An antibody Fv on a Duganella peptide: sixteen mutants and their predicted effects

The target is a putative modified peptide from unclassified Duganella, and the binder is an antibody Fv. The surface it covers combines a greasy helical face with two stretches of loop that leave backbone exposed. Every structure and every outcome described here was computed, not measured in a laboratory.

Target sequence: MNLPSHSSDAVNVLLDKLANDDDFRAKLLAQPAETLAGIGINAGAGDIPDLRTLPSKEVVQANRVAMQEKLGSPVAMALFLLAGTV
Starting Fv, heavy chain then light chain: VH: QVQLQQSGAELVRPGTSVKVSCKASGYTFTRLLLEWIKQRPGQGLEWIGVILVSDGYTNYNEKFRVKATLTADKSSSTAYMQLSSLTSDDSAVYFCARIPHDYWGQGTLVTVSA VL: DIVMTQAAPSVPVTPGESVSISCRSSKSLLFSEDDYLLFWFLQRPGQSPQVLIYRGSNRYSGVPDRFSGSGSGTAFTLRISRVEAEDVGVYYCMQGFDLPFTFGSGTRLEIK

Here is the predicted structure of the unmutated complex.
Amino acid sequence: MNLPSHSSDAVNVLLDKLANDDDFRAKLLAQPAETLAGIGINAGAGDIPDLRTLPSKEVVQANRVAMQEKLGSPVAMALFLLAGTV
Amino acid sequence: QVQLQQSGAELVRPGTSVKVSCKASGYTFTRLLLEWIKQRPGQGLEWIGVILVSDGYTNYNEKFRVKATLTADKSSSTAYMQLSSLTSDDSAVYFCARIPHDYWGQGTLVTVSA
Amino acid sequence: DIVMTQAAPSVPVTPGESVSISCRSSKSLLFSEDDYLLFWFLQRPGQSPQVLIYRGSNRYSGVPDRFSGSGSGTAFTLRISRVEAEDVGVYYCMQGFDLPFTFGSGTRLEIK
């Protein structure tokens, strides 16, 4: 399986799944490190915030461009989103 | 529990640069999103930017993009902020904190004096 | 940038009474059905800011239950019941919705 790496491709896969995929969203909240690894984002269990939340699909859709502009780190994007920022 | 220890106060002249450090300790995970915040009397709190210590990812408030440079040394879990071309407007207390904003360093006073 | 407005620079209170501190944002901070990305901090004299309320209404661990956050959309309130002398300081709201994160100008709590 060819997974995206440290690129805008991994950010886009994450945002696509957050906007459209209810099963991914549930798995991400329940098992964040494993779920992120499944799309090529290796955040490590110790990096995941304890106080987890996710943006609604509507927030992801409305703010996609701003979220994509957080360039260069899918790991940072994932940590921001799980900590409750856009 | 994460503790953020900042370097000591700095007294510097206009036109020079200064580098402030923020060392994270007392925690088991290897990556932190560390943010920097400026506090001047009368101006309140201003967010400068953030760095992911492990890989050097940064994002800056545009107001500080030229003024501030954020770096990190992941082997020591230490973040740095360099302020360049100092003026009296840069005199402030500077805090580091982690996302999600729950642990803050003690602050570093920078005084720019002619 | 999202502008955060705390209209009152200070609020006086008699010990034991309640006070509310208001904050407004220039943009909706709604993140999900139940969370809005508004944080409240207390900065006591000579100290770093400390988080009291995260994501709108969630009390941070160790914060007394006399502190509560409420609001929605663009209008937010921190309520402090049975105010004590240790509550003196400056209260800041902050939005965590968009980078750069931005703070209100602060509201000083003054004991009469």

Residues are numbered sequentially along each chain; H: and L: mark the binder's heavy and light chains, and residues without a prefix belong to the target. In the starting model, the heavy chain sat over the helical face, with H:L33, H:V50, H:Y57 and H:I99 all packing on F80. The light chain covered the loops: L:F31 packed along T53 to P55 and G84 to V86, while L:R55 hydrogen-bonded to the backbone of L51.

1. Relative to the starting parent, H:Y57A + H:P100Q + L:L37Q was predicted to make the interaction with the target stronger. In CDR-H2, Y57 had packed on L71, S73, A76 and F80, and A57 only grazed S73 and A76. In CDR-H3, P100 had made little contact, whereas the Q100 side chain packed on P49 and hydrogen-bonded to the backbone of D50 and L51. In CDR-L1, L37 had packed on G84 and T85; Q37 kept G84 and hydrogen-bonded to the backbone of A83 and G84. H:R98 also gained a salt bridge with D50. The new polar contacts may have outweighed the lost aromatic packing, but the three mutations were not separated here. This mutant became the parent.

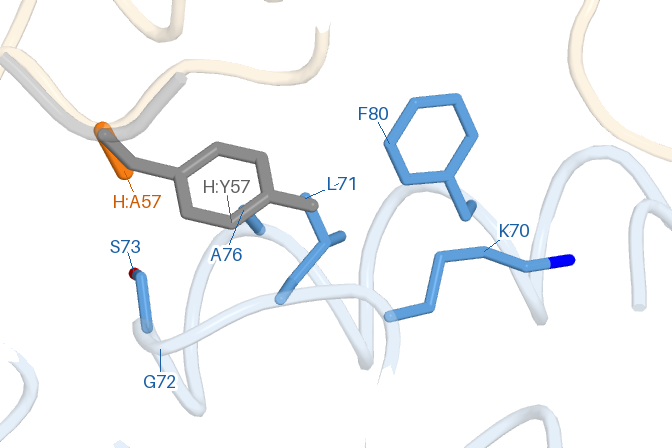
Close-up of H:Y57A near target residues K70, L71, G72, S73, A76 and F80, with the old side chain gray, the new one orange and the target's residues blue. These views use one predicted model apiece and draw its polar contacts as dashes; only those that persist from model to model count as bonds in the text.

2. With H:R98K, binding was predicted to go down. R98, in CDR-H3, had formed the salt bridge with D50; K98 made no steady contact with the target. H:R31 picked up contacts with N42, A43 and D47, but these evidently did not compensate. Since lysine is also positively charged, charge alone was probably not enough here, and the arginine's size and shape may matter. The parent was unchanged.

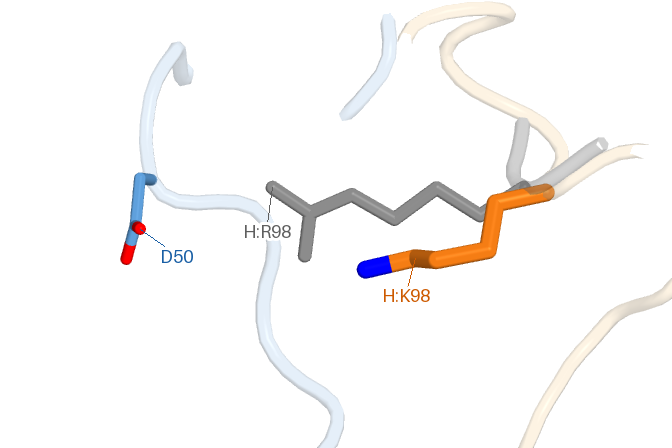
Close-up of H:R98K beside target residue D50.

3. The binder bearing H:L33Y was predicted to underperform the parent. L33, in CDR-H1, packed on L79 and F80. Y33 kept both, added packing on A76 and hydrogen-bonded to its backbone, so its own contacts do not explain the drop. Elsewhere, H:L52 lost its packing on V75 and H:Q100 its hydrogen bond to the L51 backbone. One possibility is that the bulkier ring disturbed its surroundings. The parent stayed in place.

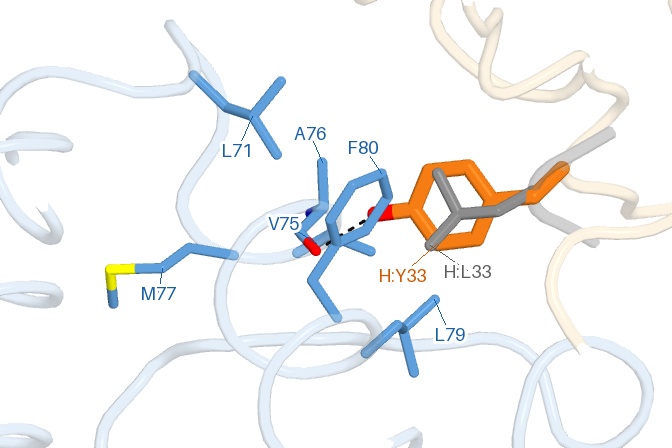
Close-up of H:L33Y near target residues L71, V75, A76, M77, L79 and F80.

4. For the H:L32N + L:S32T + L:G96P mutant, the interface was predicted to bind no differently. In CDR-H1, L32 had packed on D47, while N32 only brushed L82. In CDR-L1, S32 had packed on S56, and T32 touched T53, L54 and S56 lightly. In CDR-L3, P96 kept the backbone hydrogen bond to T85 that G96 had made. These changes may each have mattered little, or may have offset one another; the combination cannot say which. None was carried forward.

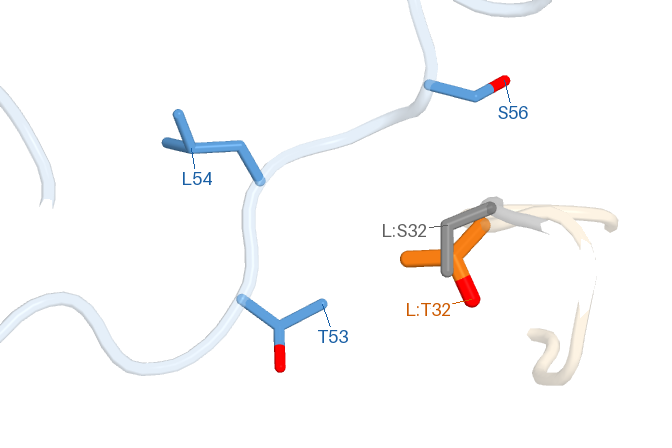
Close-up of L:S32T near target residues T53, L54 and S56.

5. Relative to the parent, H:Q100A was predicted to make the interaction weaker. Q100 had packed on P49 and hydrogen-bonded to the backbone of D50 and L51; A100 made no steady contact, and the nearby salt bridge between H:R98 and D50 disappeared too. Alanine is small and has no polar side-chain group, which plausibly accounts for the loss. Tested alone, this mutation supports a favorable role for Q100 in the parent, which was kept.

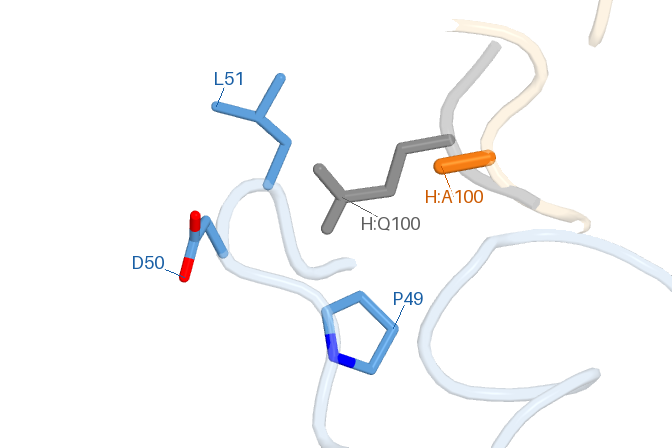
Close-up of H:Q100A near target residues P49, D50 and L51.

6. With L:R55N, predicted binding went down. R55, in CDR-L2, packed on T53 and hydrogen-bonded through its side chain to the backbone of L51. N55 lost that bond and barely reached T53. Asparagine is polar but much shorter, so reach is the likely shortfall. The parent remained as it was.

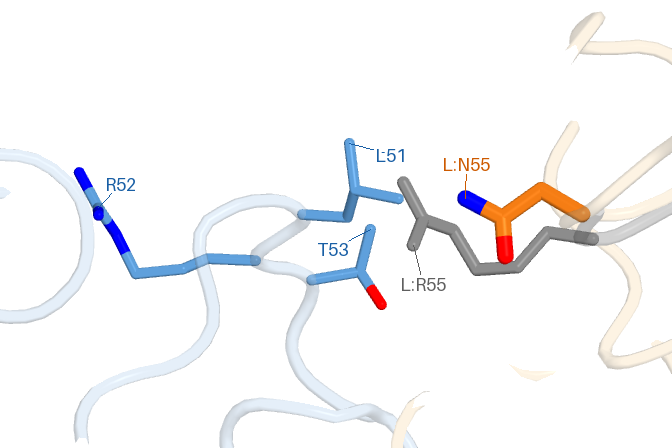
Close-up of L:R55N near target residues L51, R52 and T53.

7. The binder bearing L:S32D was predicted to underperform the parent by a wide margin. Both S32 and D32, in CDR-L1, packed on S56. H:R31 even gained contacts with N42 and D47, although H:Q100 lost its hydrogen bond to the L51 backbone. The contacts do not account for so large a drop. A plausible cause is the added negative charge, which found no positively charged partner on the target. The mutation was dropped.

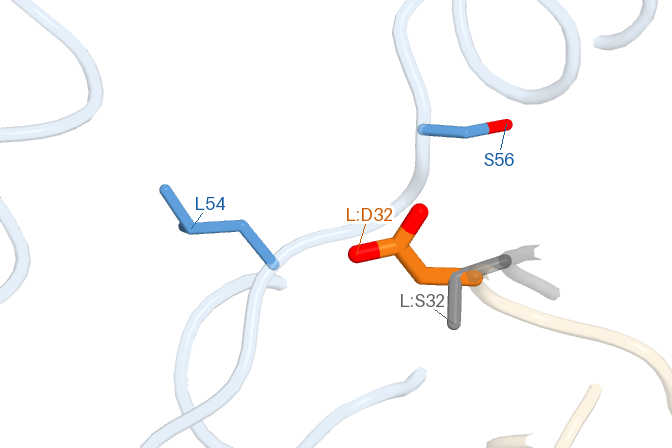
Close-up of L:S32D near target residues L54 and S56.

8. For the H:A57F mutant, the interface was predicted to bind better. A57 had only grazed S73 and A76, whereas F57 packed on both and on L71. Two contacts went missing elsewhere: the hydrogen bond from H:Q100 to the L51 backbone and the packing of L:L99 on K70. The large hydrophobic ring probably paid for them by filling space that alanine left open. F57 was carried forward in the new parent.

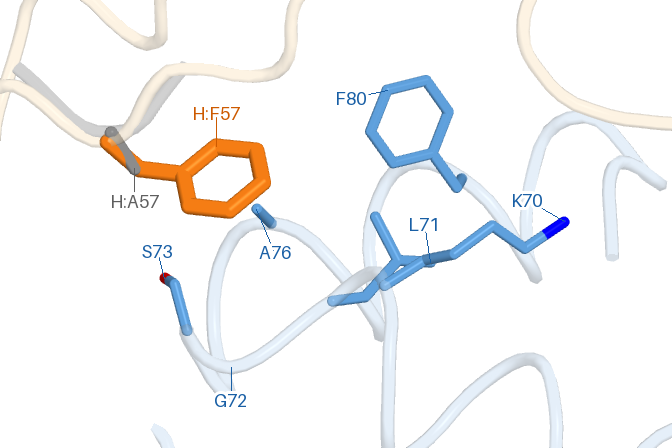
Close-up of H:A57F near target residues K70, L71, G72, S73, A76 and F80.

9. Relative to the new parent, L:R55V was predicted to make the interaction much weaker. V55 made no steady contact, giving up both the hydrogen bond to the L51 backbone and the packing on T53. H:Q100 also lost its hydrogen bond to the D50 backbone, while H:L33 and L:F101 gained packing on A76 and F80 respectively. Valine is short and nonpolar, so it probably could not replace either of arginine's contacts. The parent was retained.

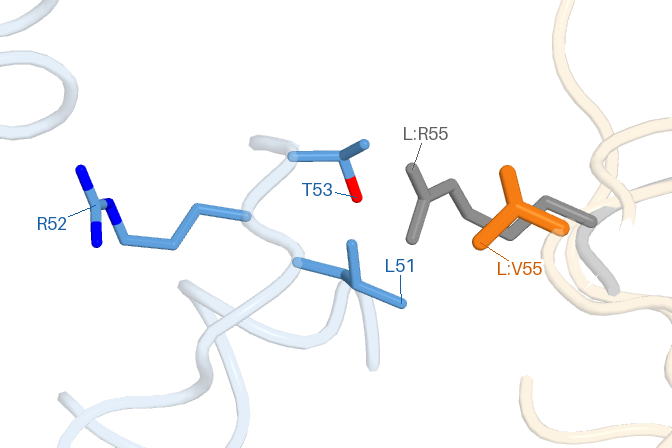
Close-up of L:R55V near target residues L51, R52 and T53.

10. With L:R55M, predicted binding went down sharply. M55 did keep the packing on T53, and L:F31 gained packing on V86, but the hydrogen bond to the L51 backbone was gone. Methionine is long but cannot supply arginine's polar, charged end, which suggests that packing alone does not suffice at this position. The parent again stood.

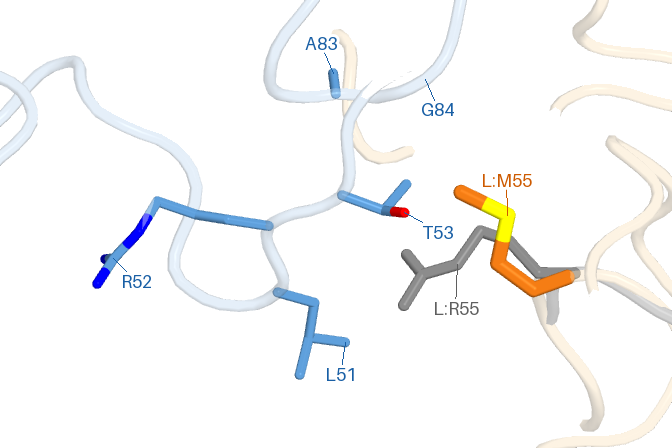
Close-up of L:R55M near target residues L51, R52, T53, A83 and G84.

11. The binder bearing H:L33V + L:F31K + L:Q37R was predicted to fall far short of the parent. V33 kept F80 but lost L79. K31 gave up T53, L54 and G84 for packing on P55 and V86, though its backbone hydrogen bond with S56 survived. R37 still packed on G84 and hydrogen-bonded to the backbone of G84 and V86. In CDR-H3, the salt bridge from R98 to D50 was lost, as were Q100's contacts with P49 and D50. Replacing an aromatic ring with a charged chain at L:31 may have hurt, but the blame cannot be divided among the three. None was kept.

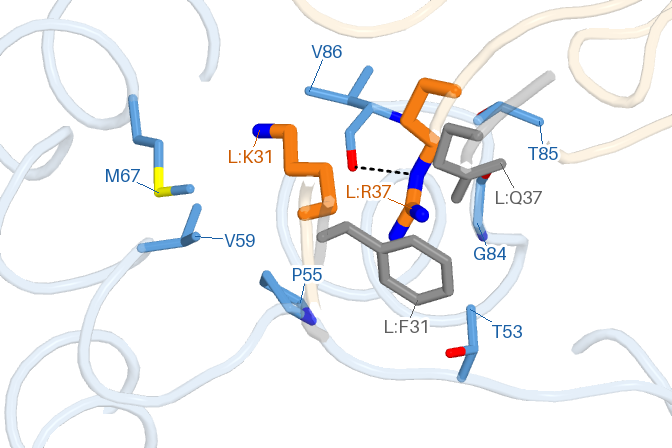
Close-up of L:F31K and L:Q37R near target residues T53, P55, V59, M67, G84, T85 and V86.

12. For the H:D55S + H:Q100P + L:Q37L mutant, the interface was predicted to bind far worse. D55, in CDR-H2, had hydrogen-bonded to S73; Q100 had reached P49 and the D50 backbone; Q37 had reached A83 and G84. All three replacements lacked steady contact. The modelled binder also shifted on the target, and contacts from H:F57, H:R98 and L:Y54 were lost. Losing polar groups at all three sites is a reasonable explanation, but the share due to each is unknown. The parent did not change.

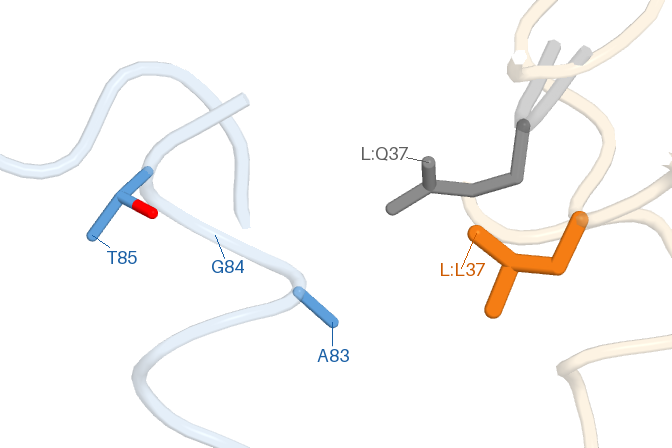
Close-up of L:Q37L near target residues A83, G84 and T85.

13. Relative to the parent, L:F31Y was predicted to make the interaction stronger. F31 had packed on T53, L54 and G84. Y31 kept these, added P55, T85 and V86, and hydrogen-bonded through its side chain to the backbone of L81, while the backbone bond with S56 persisted. L:Q37 lost its hydrogen bonds to A83 and G84, but H:Q100 and L:D35 gained bonds to D50 and T53. Tyrosine keeps the aromatic ring and adds a polar hydroxyl, a likely source of the gain. Y31 entered the new parent.

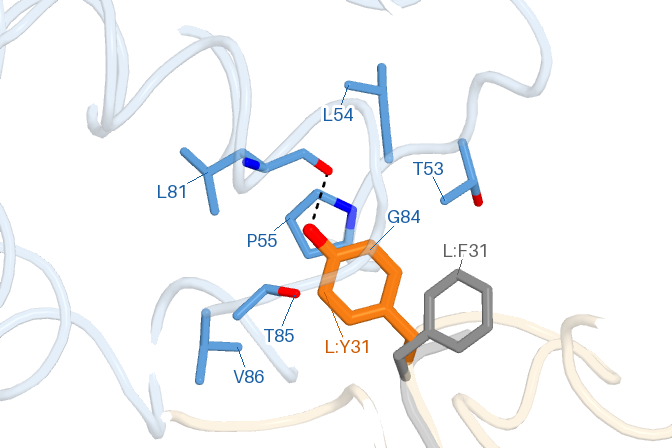
Close-up of L:F31Y near target residues T53, L54, P55, L81, G84, T85 and V86.

14. With L:Y60I, predicted binding stayed about where it was. Y60, in CDR-L2, packed on L51, and I60 barely met it. This contact probably contributes little by itself. The parent kept its tyrosine.

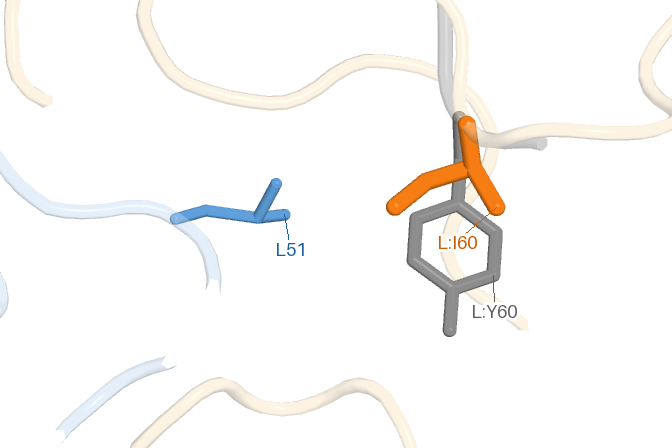
Close-up of L:Y60I beside target residue L51.

15. The binder bearing L:Y60D was predicted to perform much like the parent. D60 made no steady contact with the target, and H:Q100 lost its hydrogen bonds to D50. Even a charged side chain was tolerated, consistent with a position at the margin of the interface. Y60 again remained.

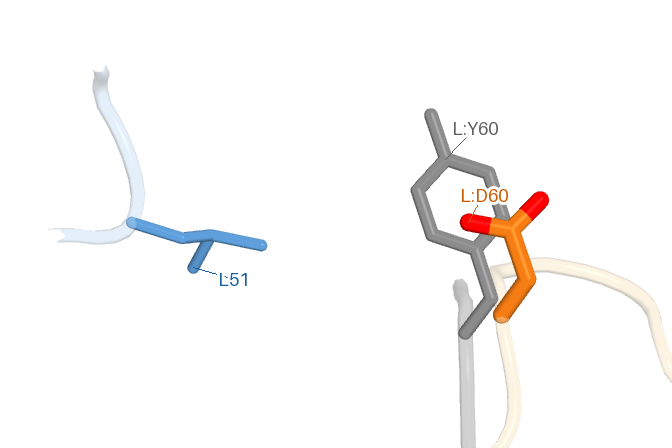
Close-up of L:Y60D beside target residue L51.

16. For the L:Y31W mutant, the interface was predicted to bind worse. W31 kept T53, P55 and the backbone bond with S56, and added V59 and L81. It lost L54, G84, T85 and V86, along with the side-chain hydrogen bond to the L81 backbone. H:V50 and H:I99 also lost their packing on F80. Tryptophan's larger ring system probably fits less well here than tyrosine. The parent was left unchanged.

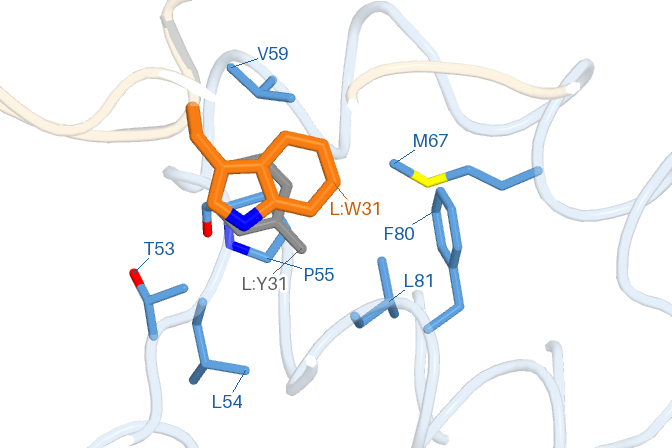
Close-up of L:Y31W near target residues T53, L54, P55, V59, M67, F80 and L81.

The best design overall was therefore the L:F31Y mutant, predicted to bind far better than the starting Fv. It carries H:Y57F, H:P100Q, L:F31Y and L:L37Q.

Best design, heavy chain then light chain: VH: QVQLQQSGAELVRPGTSVKVSCKASGYTFTRLLLEWIKQRPGQGLEWIGVILVSDGFTNYNEKFRVKATLTADKSSSTAYMQLSSLTSDDSAVYFCARIQHDYWGQGTLVTVSA VL: DIVMTQAAPSVPVTPGESVSISCRSSKSLLYSEDDYQLFWFLQRPGQSPQVLIYRGSNRYSGVPDRFSGSGSGTAFTLRISRVEAEDVGVYYCMQGFDLPFTFGSGTRLEIK

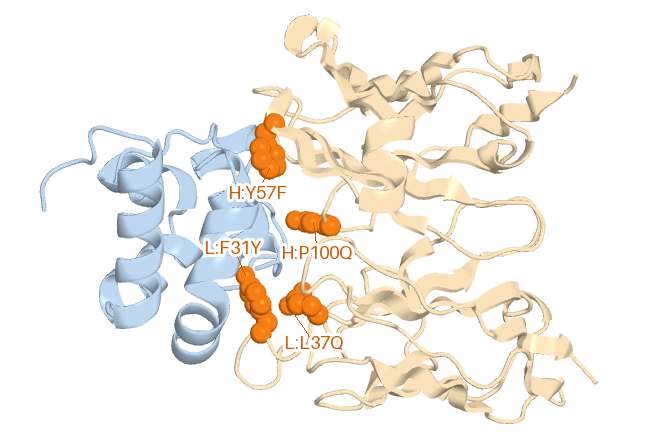
The whole final complex, with the target pale blue, the binder pale orange and the side chains that differ from the start shown as orange spheres.

The predictions favor a binder that meets this target in two ways. Over the helical face around A76 and F80, they favor hydrophobic side chains. At H:57, phenylalanine was preferred to alanine, though never compared directly with the original tyrosine. At H:33, leucine was preferred to tyrosine; valine appeared only in a poor combination. H:V50, H:L52 and H:I99 pack here too, but were never mutated.

Along the loops, the predictions favor side chains that combine reach with polarity. L:55 calls for arginine: asparagine, valine and methionine all lost the bond to the L51 backbone and scored no success. H:R98 and H:Q100 suit the stretch around D50, where lysine and alanine, respectively, did worse. At L:31, tyrosine was favored over phenylalanine and tryptophan, and lysine fared badly in company with other mutations. The case for glutamine at L:37 is weaker, because it was changed only in combinations.

What to avoid is a negative charge at L:32, short or purely greasy replacements at L:55, and extra bulk at H:33 or L:31. L:60 tolerated both isoleucine and aspartate, so it offers freedom but little expected gain.